The starting design was a 79-residue helical minibinder that lay against an HxlR family transcriptional regulator from Streptomyces, using its second and third helices and the loop between them. All structures and binding effects described here were predicted by computation, not measured.

Target sequence: MTRERAQDPNVCGVTAAIAVIDGKWKTVLLWVLESGPHRPAELRRRLPGLSEKVLTQALREMETDGLVHREVHDVLPLKTVYSLTDFGRELSEALAPLSDWGHRRLEKMAAP

Starting binder sequence: DDDWFERTLRRLRRFARRNPRRFRRFRRRFRRAQRAFRRALRELRRALRRGEPPSLRVGLMLWGSFRYGRRLAEEFAAQ

Modelled complex:
Amino acid sequence: MTRERAQDPNVCGVTAAIAVIDGKWKTVLLWVLESGPHRPAELRRRLPGLSEKVLTQALREMETDGLVHREVHDVLPLKTVYSLTDFGRELSEALAPLSDWGHRRLEKMAAP
Amino acid sequence: DDDWFERTLRRLRRFARRNPRRFRRFRRRFRRAQRAFRRALRELRRALRRGEPPSLRVGLMLWGSFRYGRRLAEEFAAQ
Repeated sequence: MTRERAQDPNVCGVTAAIAVIDGKWKTVLLWVLESGPHRPAELRRRLPGLSEKVLTQALREMETDGLVHREVHDVLPLKTVYSLTDFGRELSEALAPLSDWGHRRLEKMAAP
Repeated sequence: DDDWFERTLRRLRRFARRNPRRFRRFRRRFRRAQRAFRRALRELRRALRRGEPPSLRVGLMLWGSFRYGRRLAEEFAAQ
């Protein structure tokens, strides 16, 4: 059994979306990057305890999934910045109607 | 304390007189988002102290509640 899930005949669109955010640190990084581009040091400062190795692995997986973009500024010195792609922002926007539905339900539960 | 939620609520209070009922509905929903965000942030901090990733639920709560709060504020201010 390979790690590649794209060929799974049971994969649906909802499941595919969940799979890209279900990895370690993915939703937390999406949250942090919602506020704008970050250098790796800035991400680690906001998430103390997150090792450079784990952070780099998560960001590379997100880059492979098309959710984040890595940009290198000023070839000297190496200045790497991560940001959400348009596709990554689309994923965030896709959560809005689900969130709206959930909050409407919470309002119904609170009302007499 | 420089909580984005508190700063944003203070900034938007100046519009409350235009439509007090609309402001109260906004504030109630905004405060709910804030409480969810704060709970998730506490759980994230616990996970960081353990050196472990937070659960998917915690991450979704952080991401979703902050984003929802921001959208509520933007929608309210657009009047």

From the second helix, Phe37 rested on target Trp31, Leu44 on Val28, and Leu48 on Trp25, Leu47 and Pro48. The loop prolines, Pro53 and Pro54, both met target Trp25. Along the third helix, Leu56 touched target Ile21 and Asp22, Leu60 lay on Thr27, and Leu62, Trp63 and Phe66 gathered around Trp31. Binder Arg32, Arg70 and Arg71 formed salt bridges with target Glu107, Glu34 and Asp100, respectively. Each mutant was made from the best design so far, called the reference, and compared with it.

Pro54→Val likely disfavored complex formation, and strongly. The loop proline had rested against target Trp25 and Val28, whereas the mutant had no reliable docked structure. Valine is also nonpolar, but it lacks the ring that restrains the backbone, so the loop may have depended on proline's shape and stiffness.

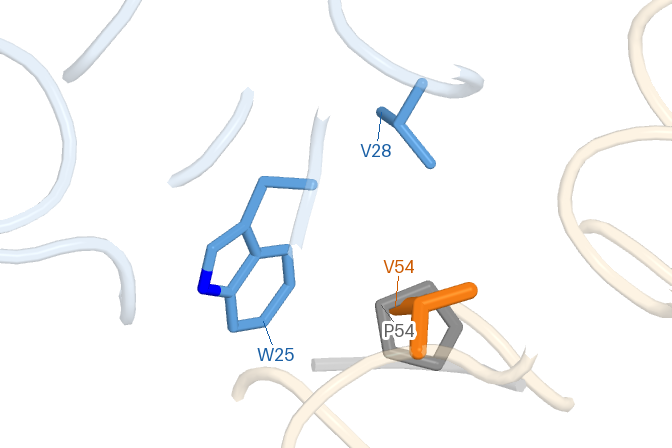
Pro54→Val beside target Trp25 and Val28, with the old side chain in gray, the new one in orange and target residues in blue. Here and below, any dashes link polar atoms that lie close in one sampled model; the discussion ignores those that don't recur across predictions.

With Phe37→Tyr + Leu60→Arg, predicted binding deteriorated sharply relative to the reference. Phe37 had contacted target Trp31 and Leu60 had covered Thr27; the mutant could not be placed with confidence. A hydroxyl and a positive charge could each be costly to bury, and their effects were not separated.

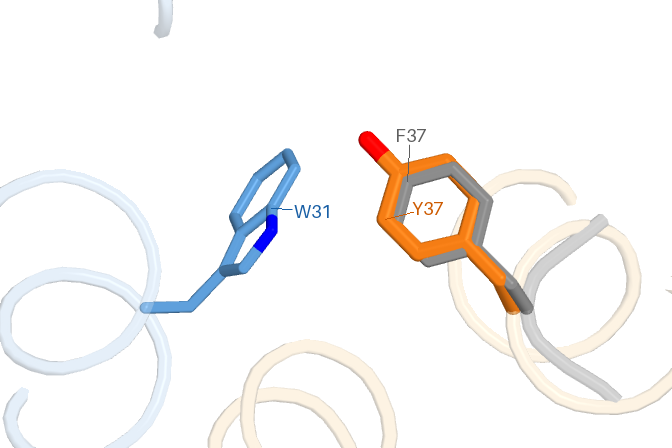
Phe37→Tyr near target Trp31, with the mutant laid onto the earlier design's pose.

For Pro54→Phe + Leu60→Ala, computed binding went down steeply. No dependable arrangement replaced the contacts of Pro54 with target Trp25 and Val28 and of Leu60 with Thr27. Phenylalanine may have crowded the loop, or alanine may have left a hollow beneath the helix.

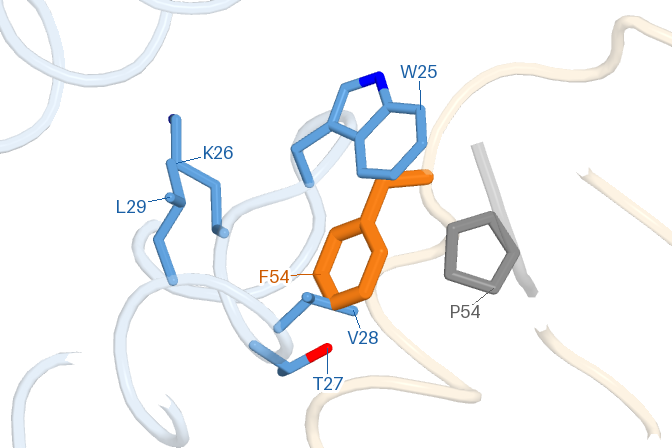
Pro54→Phe and target residues Trp25 through Leu29, with the mutant laid onto the earlier design's pose.

Under Leu48→Phe + Glu52→Asp, modelled binding to the target was much worse. Leu48 had fitted among target Trp25, Leu47 and Pro48, while Glu52 only grazed Trp25. A rigid ring might not fit where the branched leucine did, but the mutant's placement was uncertain and the shorter acid could also have contributed.

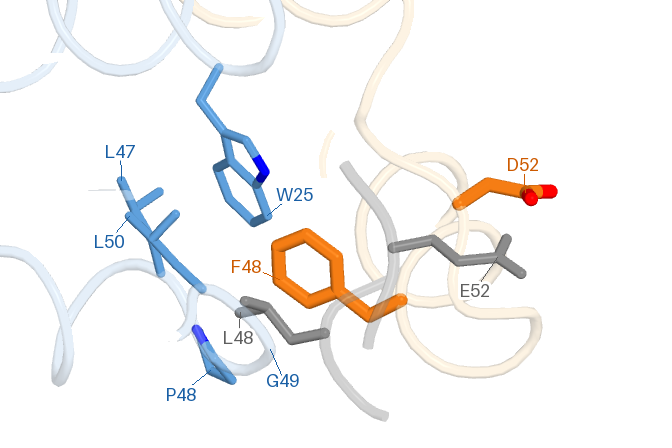
Leu48→Phe + Glu52→Asp with target Trp25, Leu47, Pro48, Gly49 and Leu50.

Leu60→Val was predicted to disfavor complex formation heavily. This single mutation at the contact with target Thr27 was enough to leave the docking unresolved. Valine is shorter than leucine and less suited to a helix, suggesting that nonpolar character alone was insufficient here.

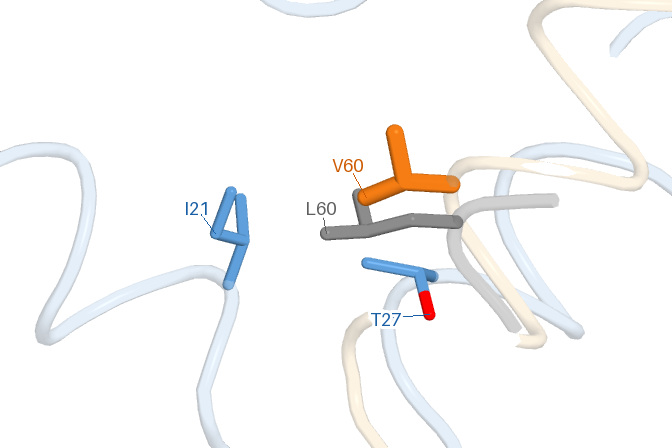
Leu60→Val near target Ile21 and Thr27.

Relative to the reference, Glu52→Trp brought a deterioration in predicted binding. The glutamate had brushed target Trp25, and the tryptophan found no lasting partner. Its large ring thus added no interface, although so small a change in contacts did not fully explain the decline.

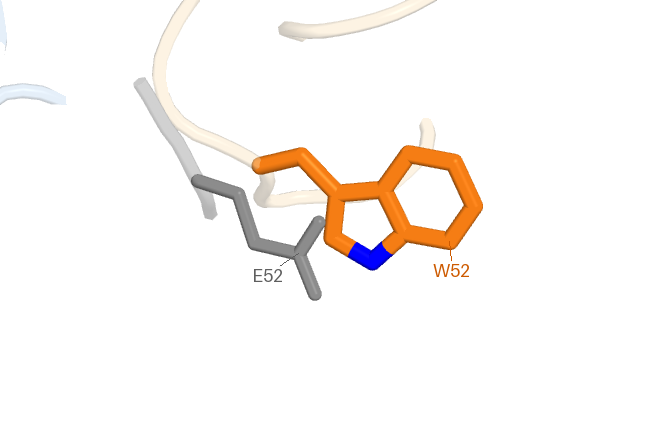
Glu52→Trp, with no target residue close enough to be drawn.

With Phe66→Gln, computed binding went up. Phenylalanine had leaned on target Trp31, and glutamine formed a hydrogen bond to it instead. An amide can accept a bond from the indole NH, which may have suited a tryptophan already attended by several nonpolar binder residues. Elsewhere, binder Leu44 reached target Leu47, Arg67 reached Ala96, and the Leu56 backbone bonded to Thr27. This mutant became the reference.

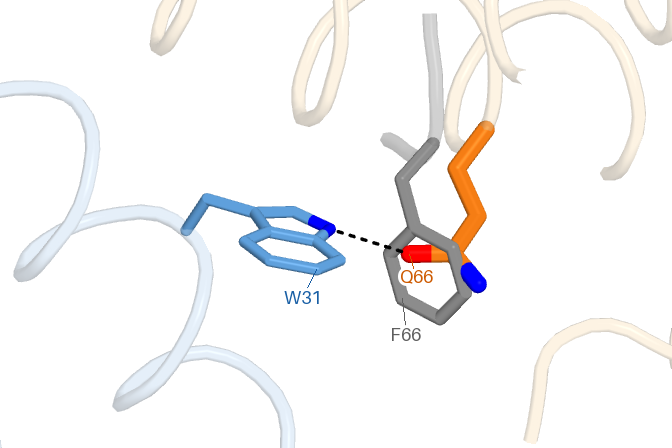
Phe66→Gln beside target Trp31.

Under Leu56→Lys, predicted binding to the target was worse. Lysine kept leucine's contact with target Asp22 and the backbone hydrogen bond to Thr27, and it added a salt bridge to Asp22. The new ion pair may not have repaid the cost of drawing two charged groups away from water. Leucine was retained.

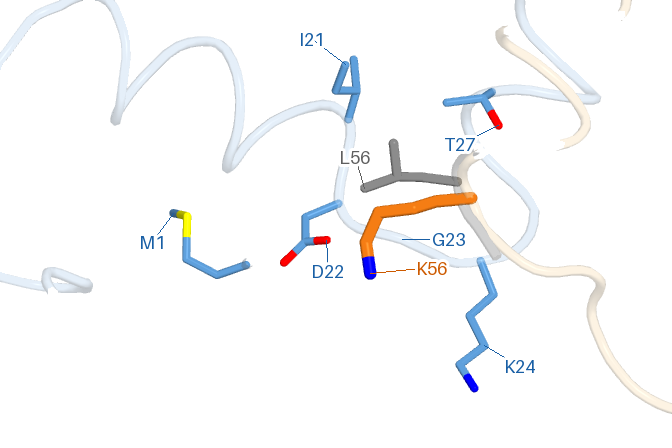
Leu56→Lys among target Met1, Ile21, Asp22, Gly23, Lys24 and Thr27.

Arg71→Ile likely left complex formation about unaffected. Arginine's salt bridge with target Asp100 gave way to a glancing contact from isoleucine. That bridge appeared dispensable, perhaps because water competed for it or because binder Arg67 could also pair with Asp100. The reference kept its arginine.

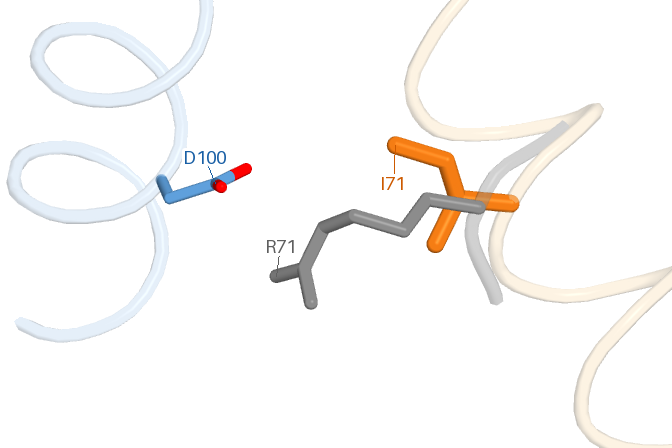
Arg71→Ile near target Asp100.

For Glu52→Phe + Pro53→Tyr, modelled binding deteriorated greatly against the reference. Glu52 had skimmed target Trp25, and Pro53 had sat on Lys24 and Trp25. No trustworthy complex emerged with two aromatic residues in their place. The added bulk or the loss of proline's restraint may have altered the loop.

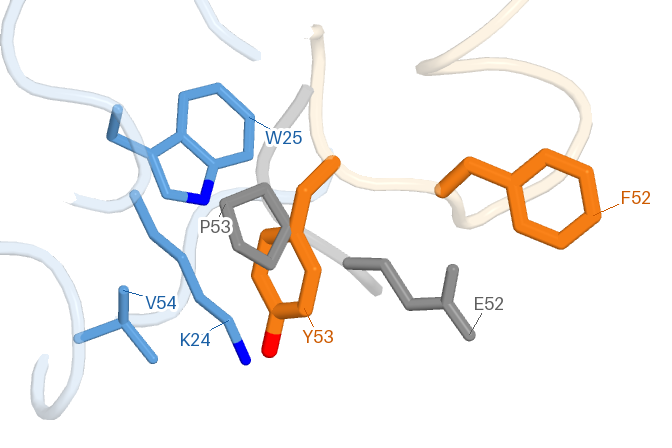
Glu52→Phe + Pro53→Tyr with target Lys24, Trp25 and Val54.

With Leu56→Phe, predicted binding rose. In the reference, leucine lay against target Asp22; phenylalanine spread across Ile21, Asp22 and Thr27 while preserving the backbone hydrogen bond to Thr27. The broad, uncharged ring probably covered more of the nonpolar surface offered by the isoleucine and the threonine methyl group. The mutation joined Gln66 in the new reference.

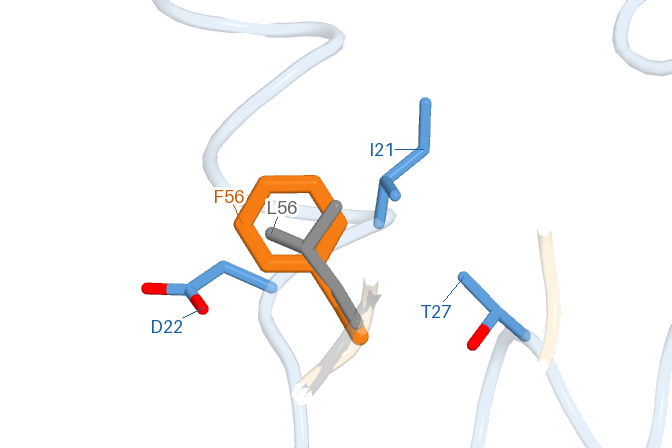
Leu56→Phe against target Ile21, Asp22 and Thr27.

Under Gly51→Asp, computed binding to the target was essentially unaffected. The loop glycine had no persistent contact, and aspartate only just reached target Val54, which offered its charge no partner. Binder Arg29 also came to rest on target Glu107, without evident benefit. The mutation was not carried forward.

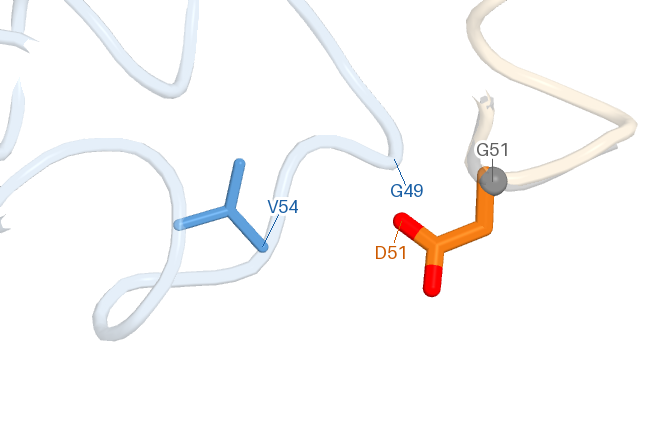
Gly51→Asp near target Gly49 and Val54.

Leu62→Ala + Arg67→Glu likely disfavored complex formation by a wide margin. Alanine still touched target Trp31, though with less surface to offer. Arg67 had lain on target Ala96 and paired with Asp100; glutamate instead hydrogen-bonded to Ser92 and sat close to the like charge of Glu34. Other contacts shifted too: binder Leu41 met Trp31, for example, while the Arg29 bridge to Glu107 and the Gly59 backbone bond to Thr27 were lost. Repulsion and thinner packing were both plausible causes, and neither was tested alone.

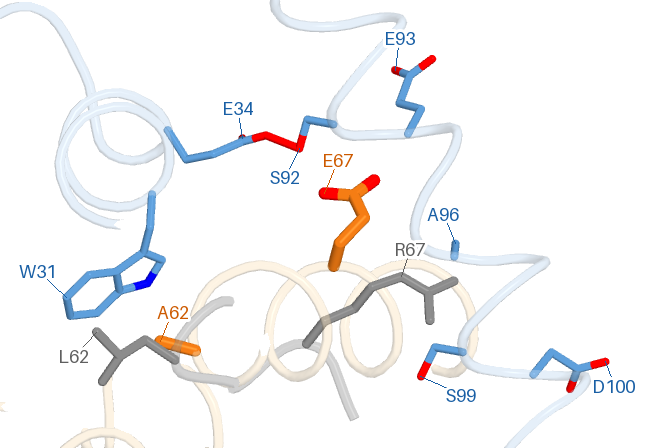
Leu62→Ala + Arg67→Glu with target Trp31, Glu34, Ser92, Ala96 and Asp100 among the residues shown.

Relative to the reference, Pro53→Leu caused a severe deterioration in predicted binding. Proline had nestled against target Lys24 and Trp25, but the leucine mutant settled into no convincing position. As at binder position 54, another nonpolar side chain apparently could not stand in for the cyclic residue.

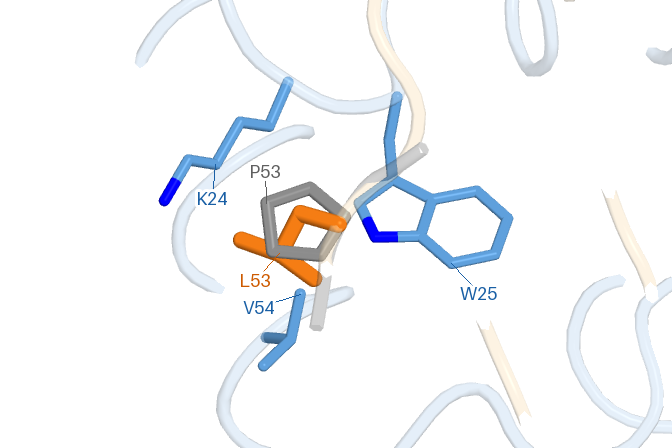
Pro53→Leu beside target Lys24, Trp25 and Val54.

With Pro53→Tyr alone, computed binding fell a long way. Tyrosine touched the same target residues as proline, Lys24 and Trp25, and binder Leu48 gained a contact with target Pro48. These contacts did not account for the loss. Taken with the leucine mutant, the result suggested that proline mattered for the conformation it gave the loop.

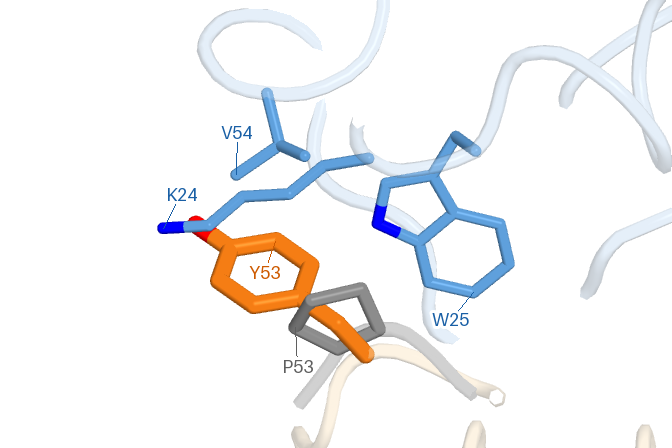
Pro53→Tyr beside target Lys24, Trp25 and Val54.

Under Phe56→Arg, modelled binding to the target was far worse. Arginine kept the contacts with target Ile21 and Asp22 and the backbone hydrogen bond, and made a salt bridge to Asp22, but lost the ring's packing on Thr27. Binder Leu48 again picked up target Pro48. Both lysine and arginine had now paired with Asp22 and fared worse than the residue they replaced, implying that nonpolar coverage was worth more here than charge pairing.

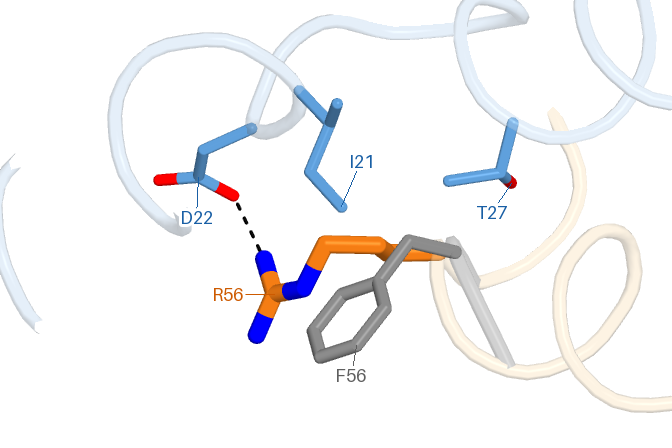
Phe56→Arg against target Ile21, Asp22 and Thr27.

Glu52→Val + Pro54→Gln was expected to disfavor complex formation strongly. Glu52 had been at the fringe of target Trp25 and Pro54 directly against it; the mutant's docking was indeterminate. The outcome matched the other replacements of Pro54, although the valine may have shared responsibility.

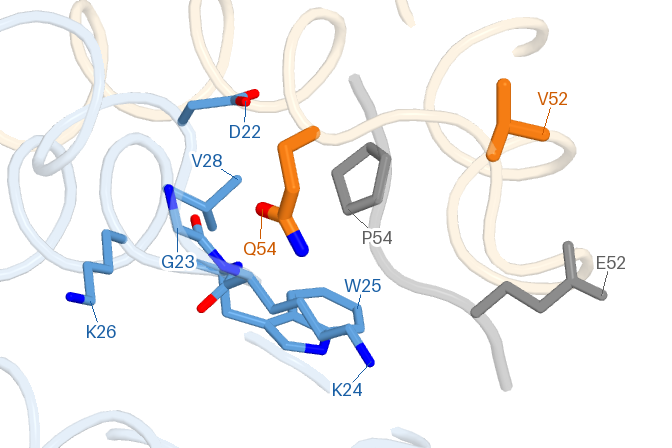
Glu52→Val + Pro54→Gln near target Lys24, Trp25 and Val28, with the mutant laid onto the earlier design's pose.

With Gly64→Ser + Ser65→Asn, predicted binding improved over the reference. Neither original residue had held a steady contact with the target. Ser64 now hydrogen-bonded to target Ser99 and His103, Asn65 lightly touched His103, and binder Arg29 came to lie on Glu107. A small hydroxyl seemed well suited to bridging two polar side chains, but the gain belonged to the pair of mutations, and both were adopted.

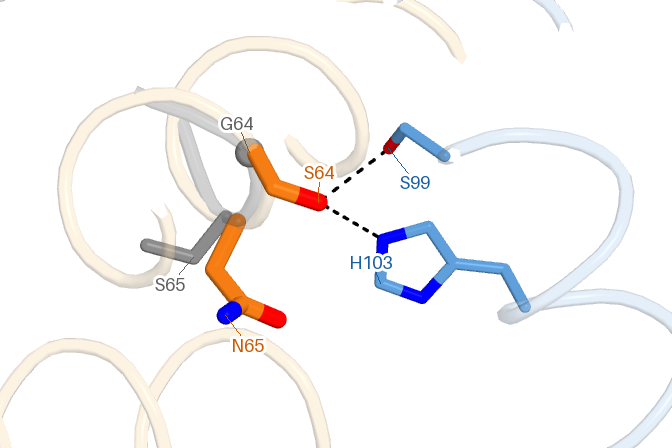
Gly64→Ser + Ser65→Asn near target Ser99 and His103.

The best design overall thus carried Leu56→Phe + Gly64→Ser + Ser65→Asn + Phe66→Gln, all in the third helix. Its interface was modelled with confidence, and its predicted binding was far better than that of the starting design.

Final binder sequence: DDDWFERTLRRLRRFARRNPRRFRRFRRRFRRAQRAFRRALRELRRALRRGEPPSFRVGLMLWSNQRYGRRLAEEFAAQ

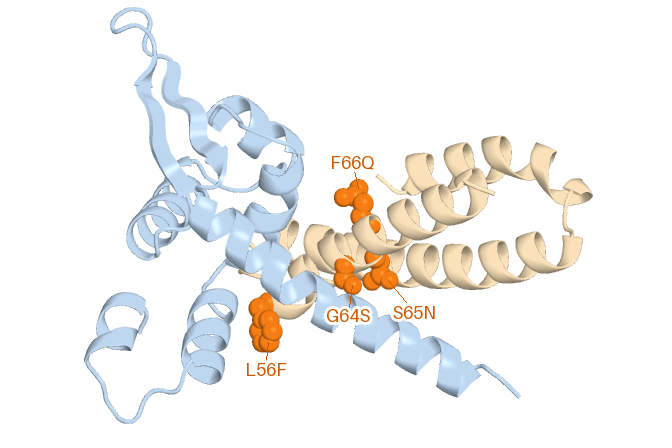
The whole final complex, with the target in pale blue, the binder in pale orange and the side chains that differ from the start as orange spheres.

For this target, the predictions favored a closely fitted nonpolar surface around Trp25 and Thr27: prolines at binder positions 53 and 54, leucine at 60, and an uncharged aromatic ring at 56, over target Ile21 and Asp22. Binder Leu44 and Leu48 extended that surface to target Val28, Leu47 and Leu50. Around target Trp31, the preferred design combined packing from Phe37, Leu62 and Trp63 with a hydrogen-bonding amide at 66, and Trp63, never varied, also reached Leu95, Ala96 and Ser99. Neutral polar residues at 64 and 65 were favored, as a pair, beside target Ser99 and His103. Binder Arg28 and Arg29 met target Glu107, and Arg67 and Arg71 met Asp100, though position 71 tolerated losing its charge and position 51 tolerated gaining one.

The predictions weighed against replacing either proline, shortening Leu60, putting tryptophan at 52, or placing a positive charge at 56 despite the aspartate beside it. From paired mutations only, they also cautioned against a ring at 48, a hydroxyl at 37, a smaller residue at 62 and an acid at 67, where the target presented acids of its own.